A phenylalanine in a loop near the C terminus marks one end of the binding site on TsaB, the dimerization subunit of the bacterial tRNA threonylcarbamoyltransferase complex. The rest of the site is largely helical and rich in aromatic side chains. No assay has been performed, and all structures and effects on binding are model predictions.

Target sequence: MILAIETSDIWLSVAFWDETKRKTLLEQNLELPAQHATLLASVVKNGQEFVRQTIKKALAFEEKISAVAVAVGPGSFTGLRIGLSFVQGFCFAHEIPVVGISNHQVLATQMKPCDQKMFTIIDARREEVYLAQIDFDAEGFPEIEEHSIVLKEKLPEVIPAGSLLVKPEFHELDSEIVRNLRVKGVTLHSKGQYNARLLAELGWQKIRKFGPDDLKELEPMYIRPFAGVL

Starting binder, 89 residues: MSKKEKKKKFKEMRKRNKADMKEYEEMEASIRGNLKWIIEDVIEDSGDPDDPKLQKKIKQLREDTNDLIKELRKMLDEAFKAREEAILS

In silico complex, binder last:
């Protein structure tokens, strides 16, 4: 099974995913302000226990974790470092392959692949967003072609006319910015939280196509440690 | 920038630095707590805490964690220095 871990926003999401049947065995979602990432080890242990004692006999699956998929962001610096350090340590200790997935890819996979240019935005501090251009490959896997940090007010200037723009529903855009995007023919889509089950499926696809990531070189995407310079 | 404006910016900087130090300390505590759990888990799985191969892994885990905490502290100190330099320039 694949273990998926998401700690990049206000949610702790952990999933145990059956790669043989391509279905979620268990997903645990917690919204615990300021402490969600500190519970990561307990949530993983409790989930493994539940899968072992309750699910394994009902499902013909291998209990062993074959890979870990981890959210690399962009998002909360503190949450990402805690989650990534846990995954790096856990995978090193147990000799388990790792794969990193961007939250841009988790947003994009909630969309149908199409011929229109697709962009994803994720809120960043100080009236900025993390921006990515998404291209789907022949199998429908969302790849990041380009990424940057831009001011929210500049979005109508940088997003090409007629594009699709995808954001989390829990991140807000000012109504003026939304209006300016619509005038330019940009279609805005709002999608749900970064569910670890989506991360698990993306991680499974990525490992099949490219193999696992190098555990020692796995890094958070777009680090903004300690809010930058004044 | 006037002397009064610089003094105000230093006060804001010190407040921000204090908040970031607290966040760093909480992050370090969480990372070290996770390390403790991982070590306990891998020992339980092996059943032999004295296994030399296992002890080598545990040593590497501790070293890697210490290196990460040092890197994160360096990032914090660099942010503090950059904020001060921006006011003084």
């Amino acid at each position: 099974m694949i273990l998926a871990i998401e700690t990049s926003d206000i949610w702790l999401s952990v999933a145990f995913w059956d790669e043989t049947k391509r279905k979620t065995l268990l997903e645990q979602n917690l919204e615990l302000p300021a402490q969600h990432a500190t519970l990561l080890a307990s949530v993983v242990k409790n989930g493994q226990e539940f899968v072992r004692q309750t699910i394994k006999k009902a499902l013909a699956f291998e209990e062993k974790i074959s890979a870990v998929a981890v959210a690399v962001g962009p998002g909360s610096f503190t949450g990402l470092r805690i989650g990534l350090s846990f995954v790096q340590g856990f995978c090193f200790a147990h000799e388990i392959p790792v794969v990193g997935i961007s939250n841009h890819q988790v947003l994009a996979t909630q969309m149908k692949p199409c011929d229109q240019k697709m962009f994803t935005i994720i809120d960043a501090r100080r009236e900025e967003v993390y921006l990515a251009q998404i291209d789907f490959d022949a199998e429908g896997f969302p790849e990041i072609e380009e990424h940057s940090i831009v001011l929210k007010e500049k979005l109508p200037e940088v997003i090409p006319a007629g594009s699709l723009l995808v954001k989390p529903e829990f991140h807000e855009l000012d109504s003026e910015i939304v209006r300016n995007l619509r005038v330019k023919g940009v279609t805005l889509h709002s999608k749900g939280q970064y569910n670890a089950r989506l991360l698990a499926e993306l991680g499974w696809q990525k490992i099949r196509k490219f193999g696992p990531d190098d555990l020692k070189e796995l890094e958070p995407m777009y680090i903004r440690p300690f809010a930058g310079v004044l | 920038m006037s002397k009064k404006e610089k003094k105000k910016k230093f006060k804001e900087m010190r407040k921000r630095n204090k908040a970031d130090m607290k966040e760093y300390e909480e992050m370090e505590a969480s990372i070290r707590g996770n390390l403790k759990w991982i070590i306990e888990d891998v020992i339980e799985d092996s059943g032999d805490p004295d296994d030399p191969k296992l002890q080598k892994k545990i040593k590497q885990l501790r070293e890697d964690t210490n290196d990460l905490i040092k890197e994160l502290r360096k990032m914090l100190d660099e942010a503090f220095k950059a904020r001060e330099e921006a006011i003084l320039s």

The binder's first helix runs along the site from the target's Phe226, past Ile82 and Phe86, to His94, while its second meets the target's Phe92 and Phe77. Each design is made from, and compared with, the best so far, termed the parent sequence. All mutations are in the binder.

Design 1 combines Ile38→Val, Lys57→Ala and Leu68→Met, giving a much worse predicted binder. In the parent sequence, Ile38 rests on the target's Phe86, Gly89 and Phe90, Lys57 forms a salt bridge to its Glu95, and Leu68 only grazes the surface. The variant cannot be placed reliably. Reduced packing and the missing charge are plausible causes, but their effects cannot be separated.

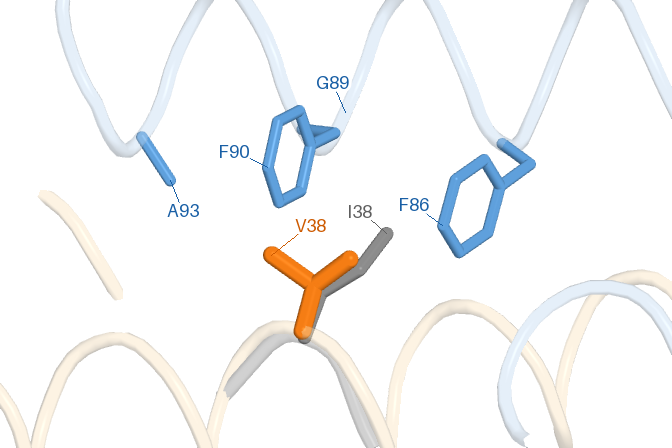
Ile38→Val, overlaid on the parent pose, with the old side chain gray, the new one orange and target Phe86, Gly89, Phe90 and Ala93 blue. These views use one predicted model apiece and draw its polar contacts as dashes; some don't hold up in repeat predictions, and the text doesn't count them.

Under Asp41→Ser in design 2, predicted affinity goes up sharply. Both side chains hydrogen-bond to the target's His94, and the binder's Ser30 gains a contact with target Thr38. A small, neutral hydroxyl may be easier to bury here than a carboxylate, although the contacts alone do not explain so large a gain. This becomes the parent sequence.

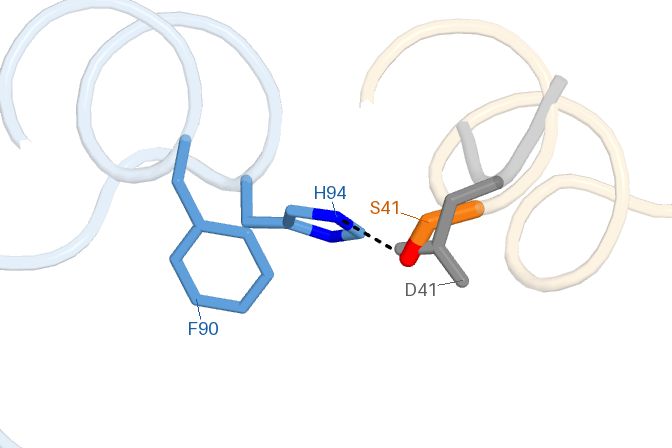
Asp41→Ser beside target Phe90 and His94.

Design 3 carries Lys53→Arg, Leu61→Lys and Leu68→Asp, and its computed affinity decreases. Position 53 has no lasting contact in either form, and position 68 remains marginal. Lys61 lies against the target's Gly89 and Phe92 as leucine does, but brings charge to a nonpolar patch, a possible cost. The binder's Tyr24 also loses target Phe226.

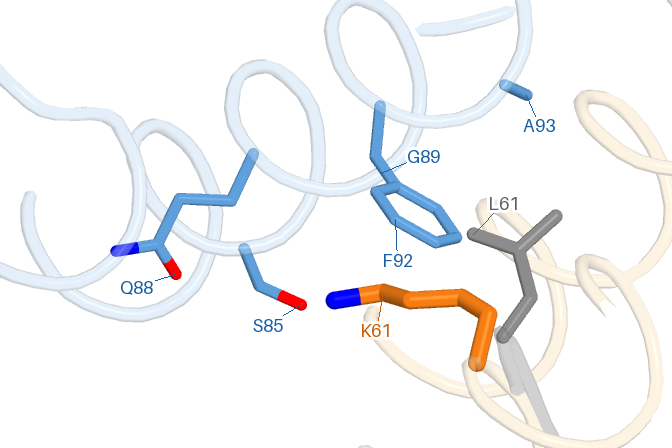
Leu61→Lys among target Ser85, Gln88, Gly89, Phe92 and Ala93.

Design 4, Val42→Leu, is predicted to be a worse binder. In the first helix, valine touches the target's Ala93 and His94, whereas leucine retains only Ala93. The binder's Ser41 and Asp45 also lose their hydrogen bonds to His94, suggesting that the longer side chain disturbs the fit around the histidine.

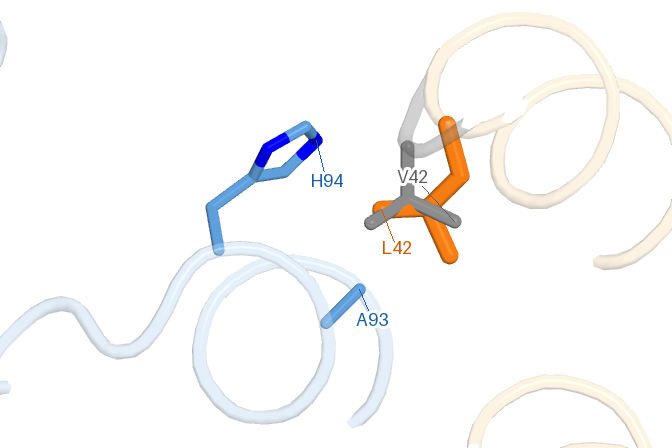
Val42→Leu next to target Ala93 and His94.

With Glu26→Asp in design 5, modelled affinity holds steady. Neither side chain makes a persistent contact from this first-helix position, so shortening it while preserving its charge probably matters little. The parent sequence is retained.

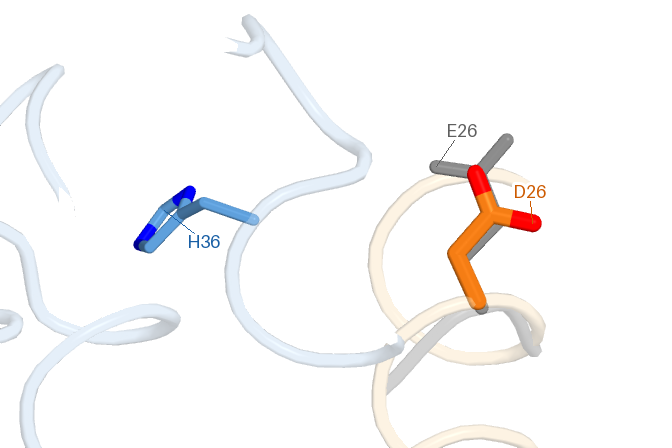
Glu26→Asp near target His36.

Design 6 introduces Tyr24→Trp, Ile31→Thr and Arg83→Tyr, and expected affinity is maintained. Trp24 preserves aromatic packing against the target's Phe226. Thr31 weakens the contact with target Ile82, while Tyr83 settles on target Gly228 and Leu230, where arginine only brushes Val229. These changes may offset one another or may each be minor, and none is kept.

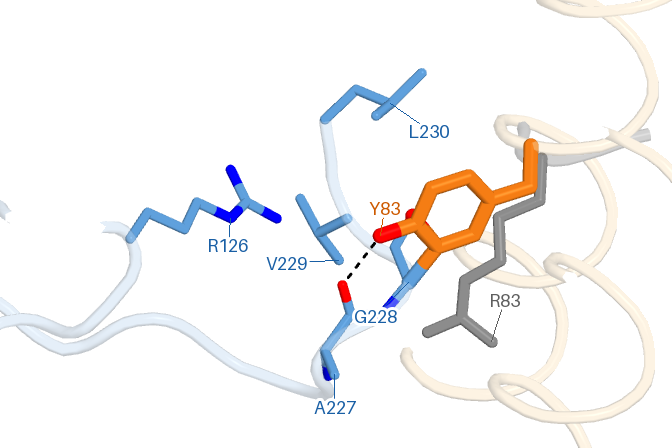
Arg83→Tyr with target Arg126 and residues Ala227 to Leu230.

Design 7, with Glu23→Asn, Val42→Leu and Leu76→Met, is a far worse binder by prediction. Asn23 gives up the glutamate's hydrogen bond to target Thr78, while Met76 maintains the leucine's contact with target Phe226. Leu42 again loses target His94. Given design 4, it probably contributes, but the other mutations' shares are unknown.

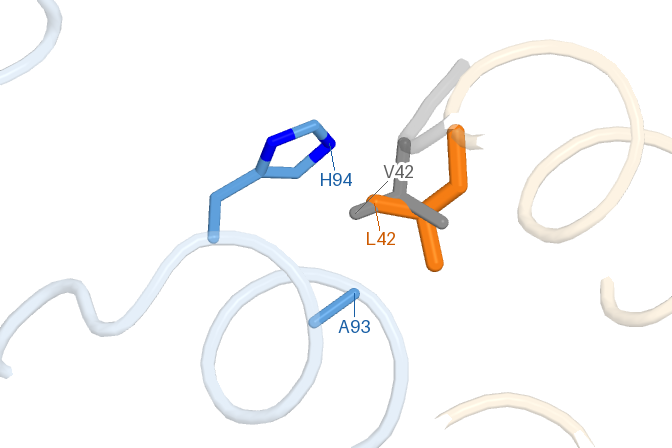
Val42→Leu beside target Ala93 and His94.

Under Glu23→Asp, Ser30→Thr and Lys57→Arg in design 8, computed affinity stays about level. Arg57 reproduces the lysine's packing on target Phe92, hydrogen bond to the Ala93 backbone and salt bridge to Glu95, as befits another long, basic side chain. Thr30, like serine, touches target Thr38 and Ile82. Asp23 no longer reaches target Thr78, so that hydrogen bond appears dispensable in this combination. The parent sequence stands.

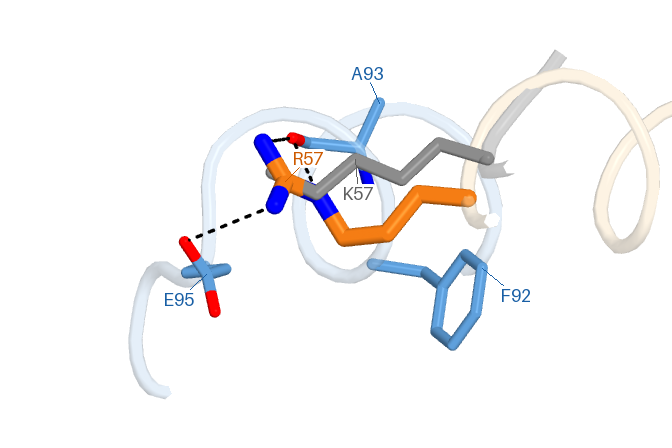
Lys57→Arg against target Phe92, Ala93 and Glu95.

Design 9 carries Asp20→Ala, Tyr24→Phe and Asn34→Arg, and its predicted affinity falls steeply. The binder adopts a different pose, with positions 20 and 24 leaving the target's Phe226 for the vicinity of Phe92. Where Asn34 lies on target Phe86, Arg34 meets Arg81 and pairs with Glu219. A bulky, charged residue may fit the original site poorly, but the shift cannot be assigned to one mutation.

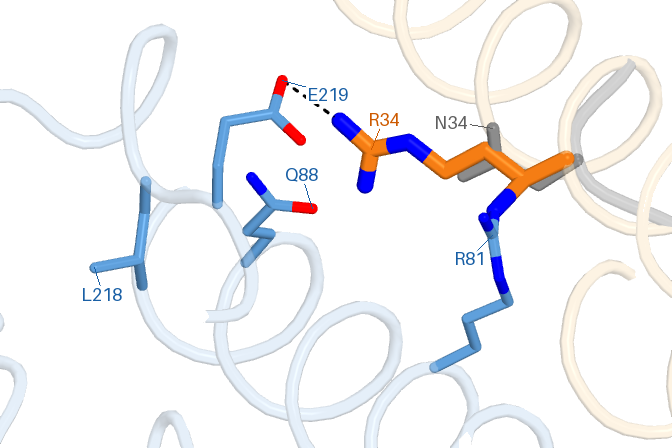
Asn34→Arg with target Arg81, Gln88, Leu218 and Glu219, the parent binder overlaid on the new pose.

Design 10 combines Asp20→Tyr, Leu61→Phe and Ala79→Val, yielding a much poorer binder in the model. No dependable pose emerges. In the parent sequence, Asp20 adjoins target Phe226, Leu61 covers target Gly89 and Phe92, and Ala79 has no stable contact. Every replacement is larger, so crowding is a possible explanation.

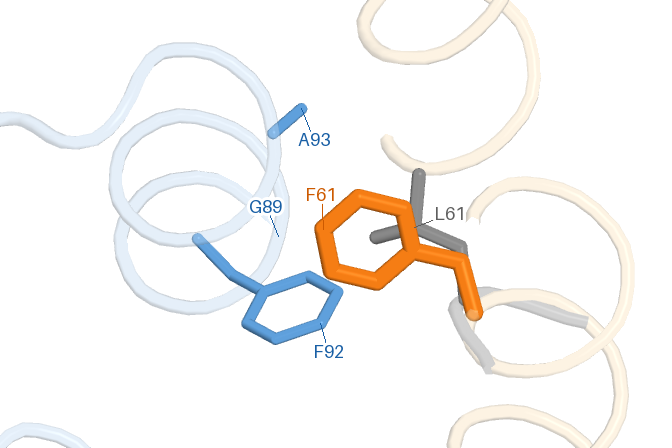
Leu61→Phe, overlaid on the parent pose, near target Gly89, Phe92 and Ala93.

With Ser30→Thr, Trp37→Phe and Asp45→Ala in design 11, predicted affinity goes up. Phe37 keeps the tryptophan's contacts with the target's Ala41 and Lys45 and also engages Phe86 and Phe90, suggesting that the smaller ring fits this aromatic patch well. Thr30 retains the serine's partners, while Ala45 forfeits a hydrogen bond to target His94. No mutation is tested alone, and all three enter the parent sequence.

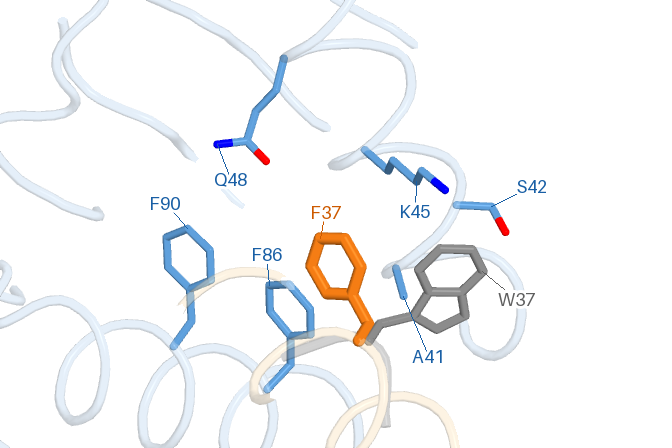
Trp37→Phe among target Ala41, Lys45, Phe86 and Phe90.

Design 12 introduces Ile31→Phe, Leu72→Phe and Arg83→Phe, and modelled affinity decreases. Phe31 presses more fully on target Ile82, Phe72 extends from target Phe77 to Arg81 and Phe226, and Phe83 trades a hydrogen bond to the Phe226 backbone for packing on target Leu230. However, the binder's Met27 loses target Phe77 and Ile82, and its Met75 loses Pro225. The added rings may displace well-seated neighbors.

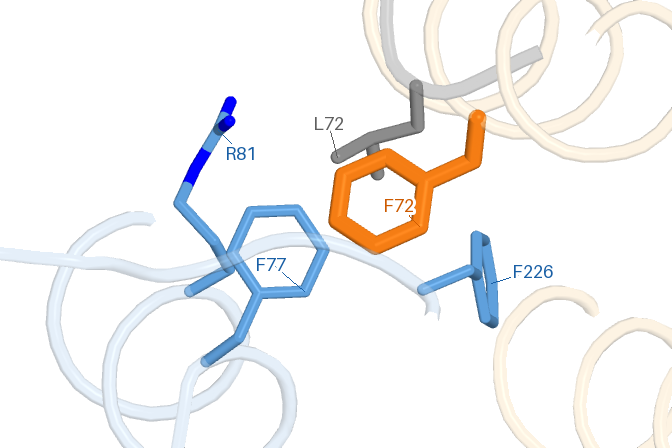
Leu72→Phe with target Phe77, Arg81 and Phe226.

Design 13, comprising Arg16→Lys, Ser41→Gly and Leu61→Arg, is expected to be a far worse binder. Lys16 lacks the arginine's hydrogen bond to the target's Ala227 backbone, and Gly41 has no hydroxyl to offer His94. Arg61 keeps target Gly89 and Phe92 and adds Gln88, but again puts charge on a nonpolar surface. Any of these could contribute.

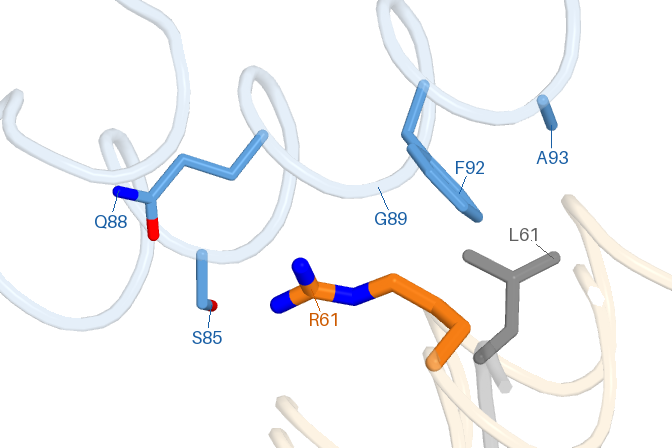
Leu61→Arg among target Ser85, Gln88, Gly89, Phe92 and Ala93.

Under Arg83→Leu in design 14, computed affinity is essentially unchanged. This second-helix position exchanges its hydrogen bond to the target's Phe226 backbone for hydrophobic contact with Leu230, and the binder's Met27 gains Phe226. The trade appears even, and arginine is retained.

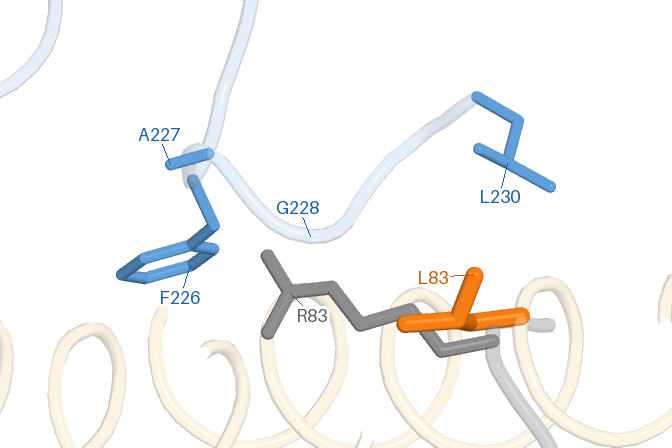
Arg83→Leu beside target Phe226, Ala227, Gly228 and Leu230.

Design 15 carries Met75→Phe, and its predicted affinity is maintained. Both side chains lie against the target's Phe77, Pro225 and Phe226, so this patch seems to accept either a flexible or an aromatic hydrophobe. The mutation is not carried forward.

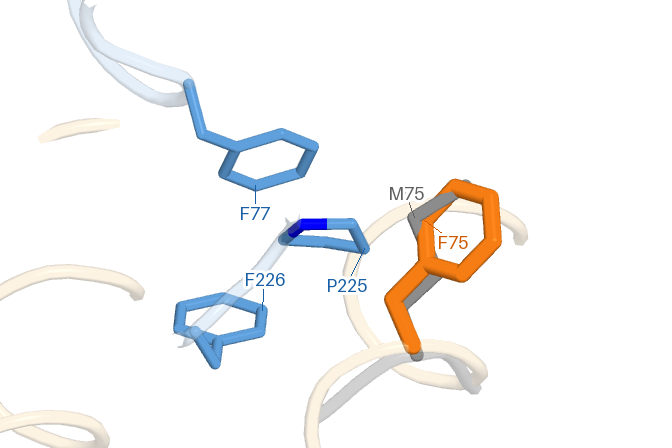
Met75→Phe against target Phe77, Pro225 and Phe226.

The best overall is design 11, which carries Ser30→Thr, Trp37→Phe, Asp41→Ser and Asp45→Ala. Its interface is modelled with confidence, and it is predicted to bind far better than the starting design.

Final sequence: MSKKEKKKKFKEMRKRNKADMKEYEEMEATIRGNLKFIIESVIEASGDPDDPKLQKKIKQLREDTNDLIKELRKMLDEAFKAREEAILS

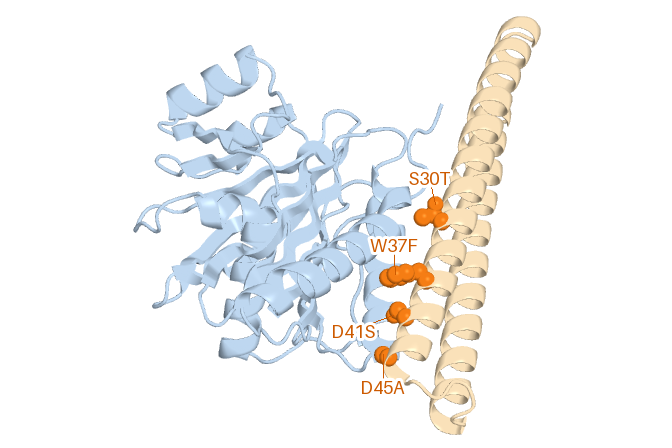
The final complex, with the target pale blue, the binder pale orange and side chains that differ from the start shown as orange spheres.

For this target, the predictions favor closely fitted hydrophobic packing with polar contacts at its edges. The binder's Phe37 and Ile38 cover the target's Phe86 and Phe90, Leu61 covers Gly89 and Phe92, and Met27, Leu72, Met75 and Leu76 occupy the surface around Phe77 and Phe226. The clearest preferences, each shown by a single mutation, lie at the target's His94: serine over aspartate at binder position 41, and valine over leucine at 42. A long, basic residue at 57 suits target Glu95, and Arg16 bonds to the target's Ala227 backbone, while positions 26, 75 and 83 tolerate some variation. On the weaker evidence of combined mutations, the predictions disfavor charge or added bulk at 61, arginine at 34, shortening Ile38 together with Lys57, and introducing several aromatic rings at once.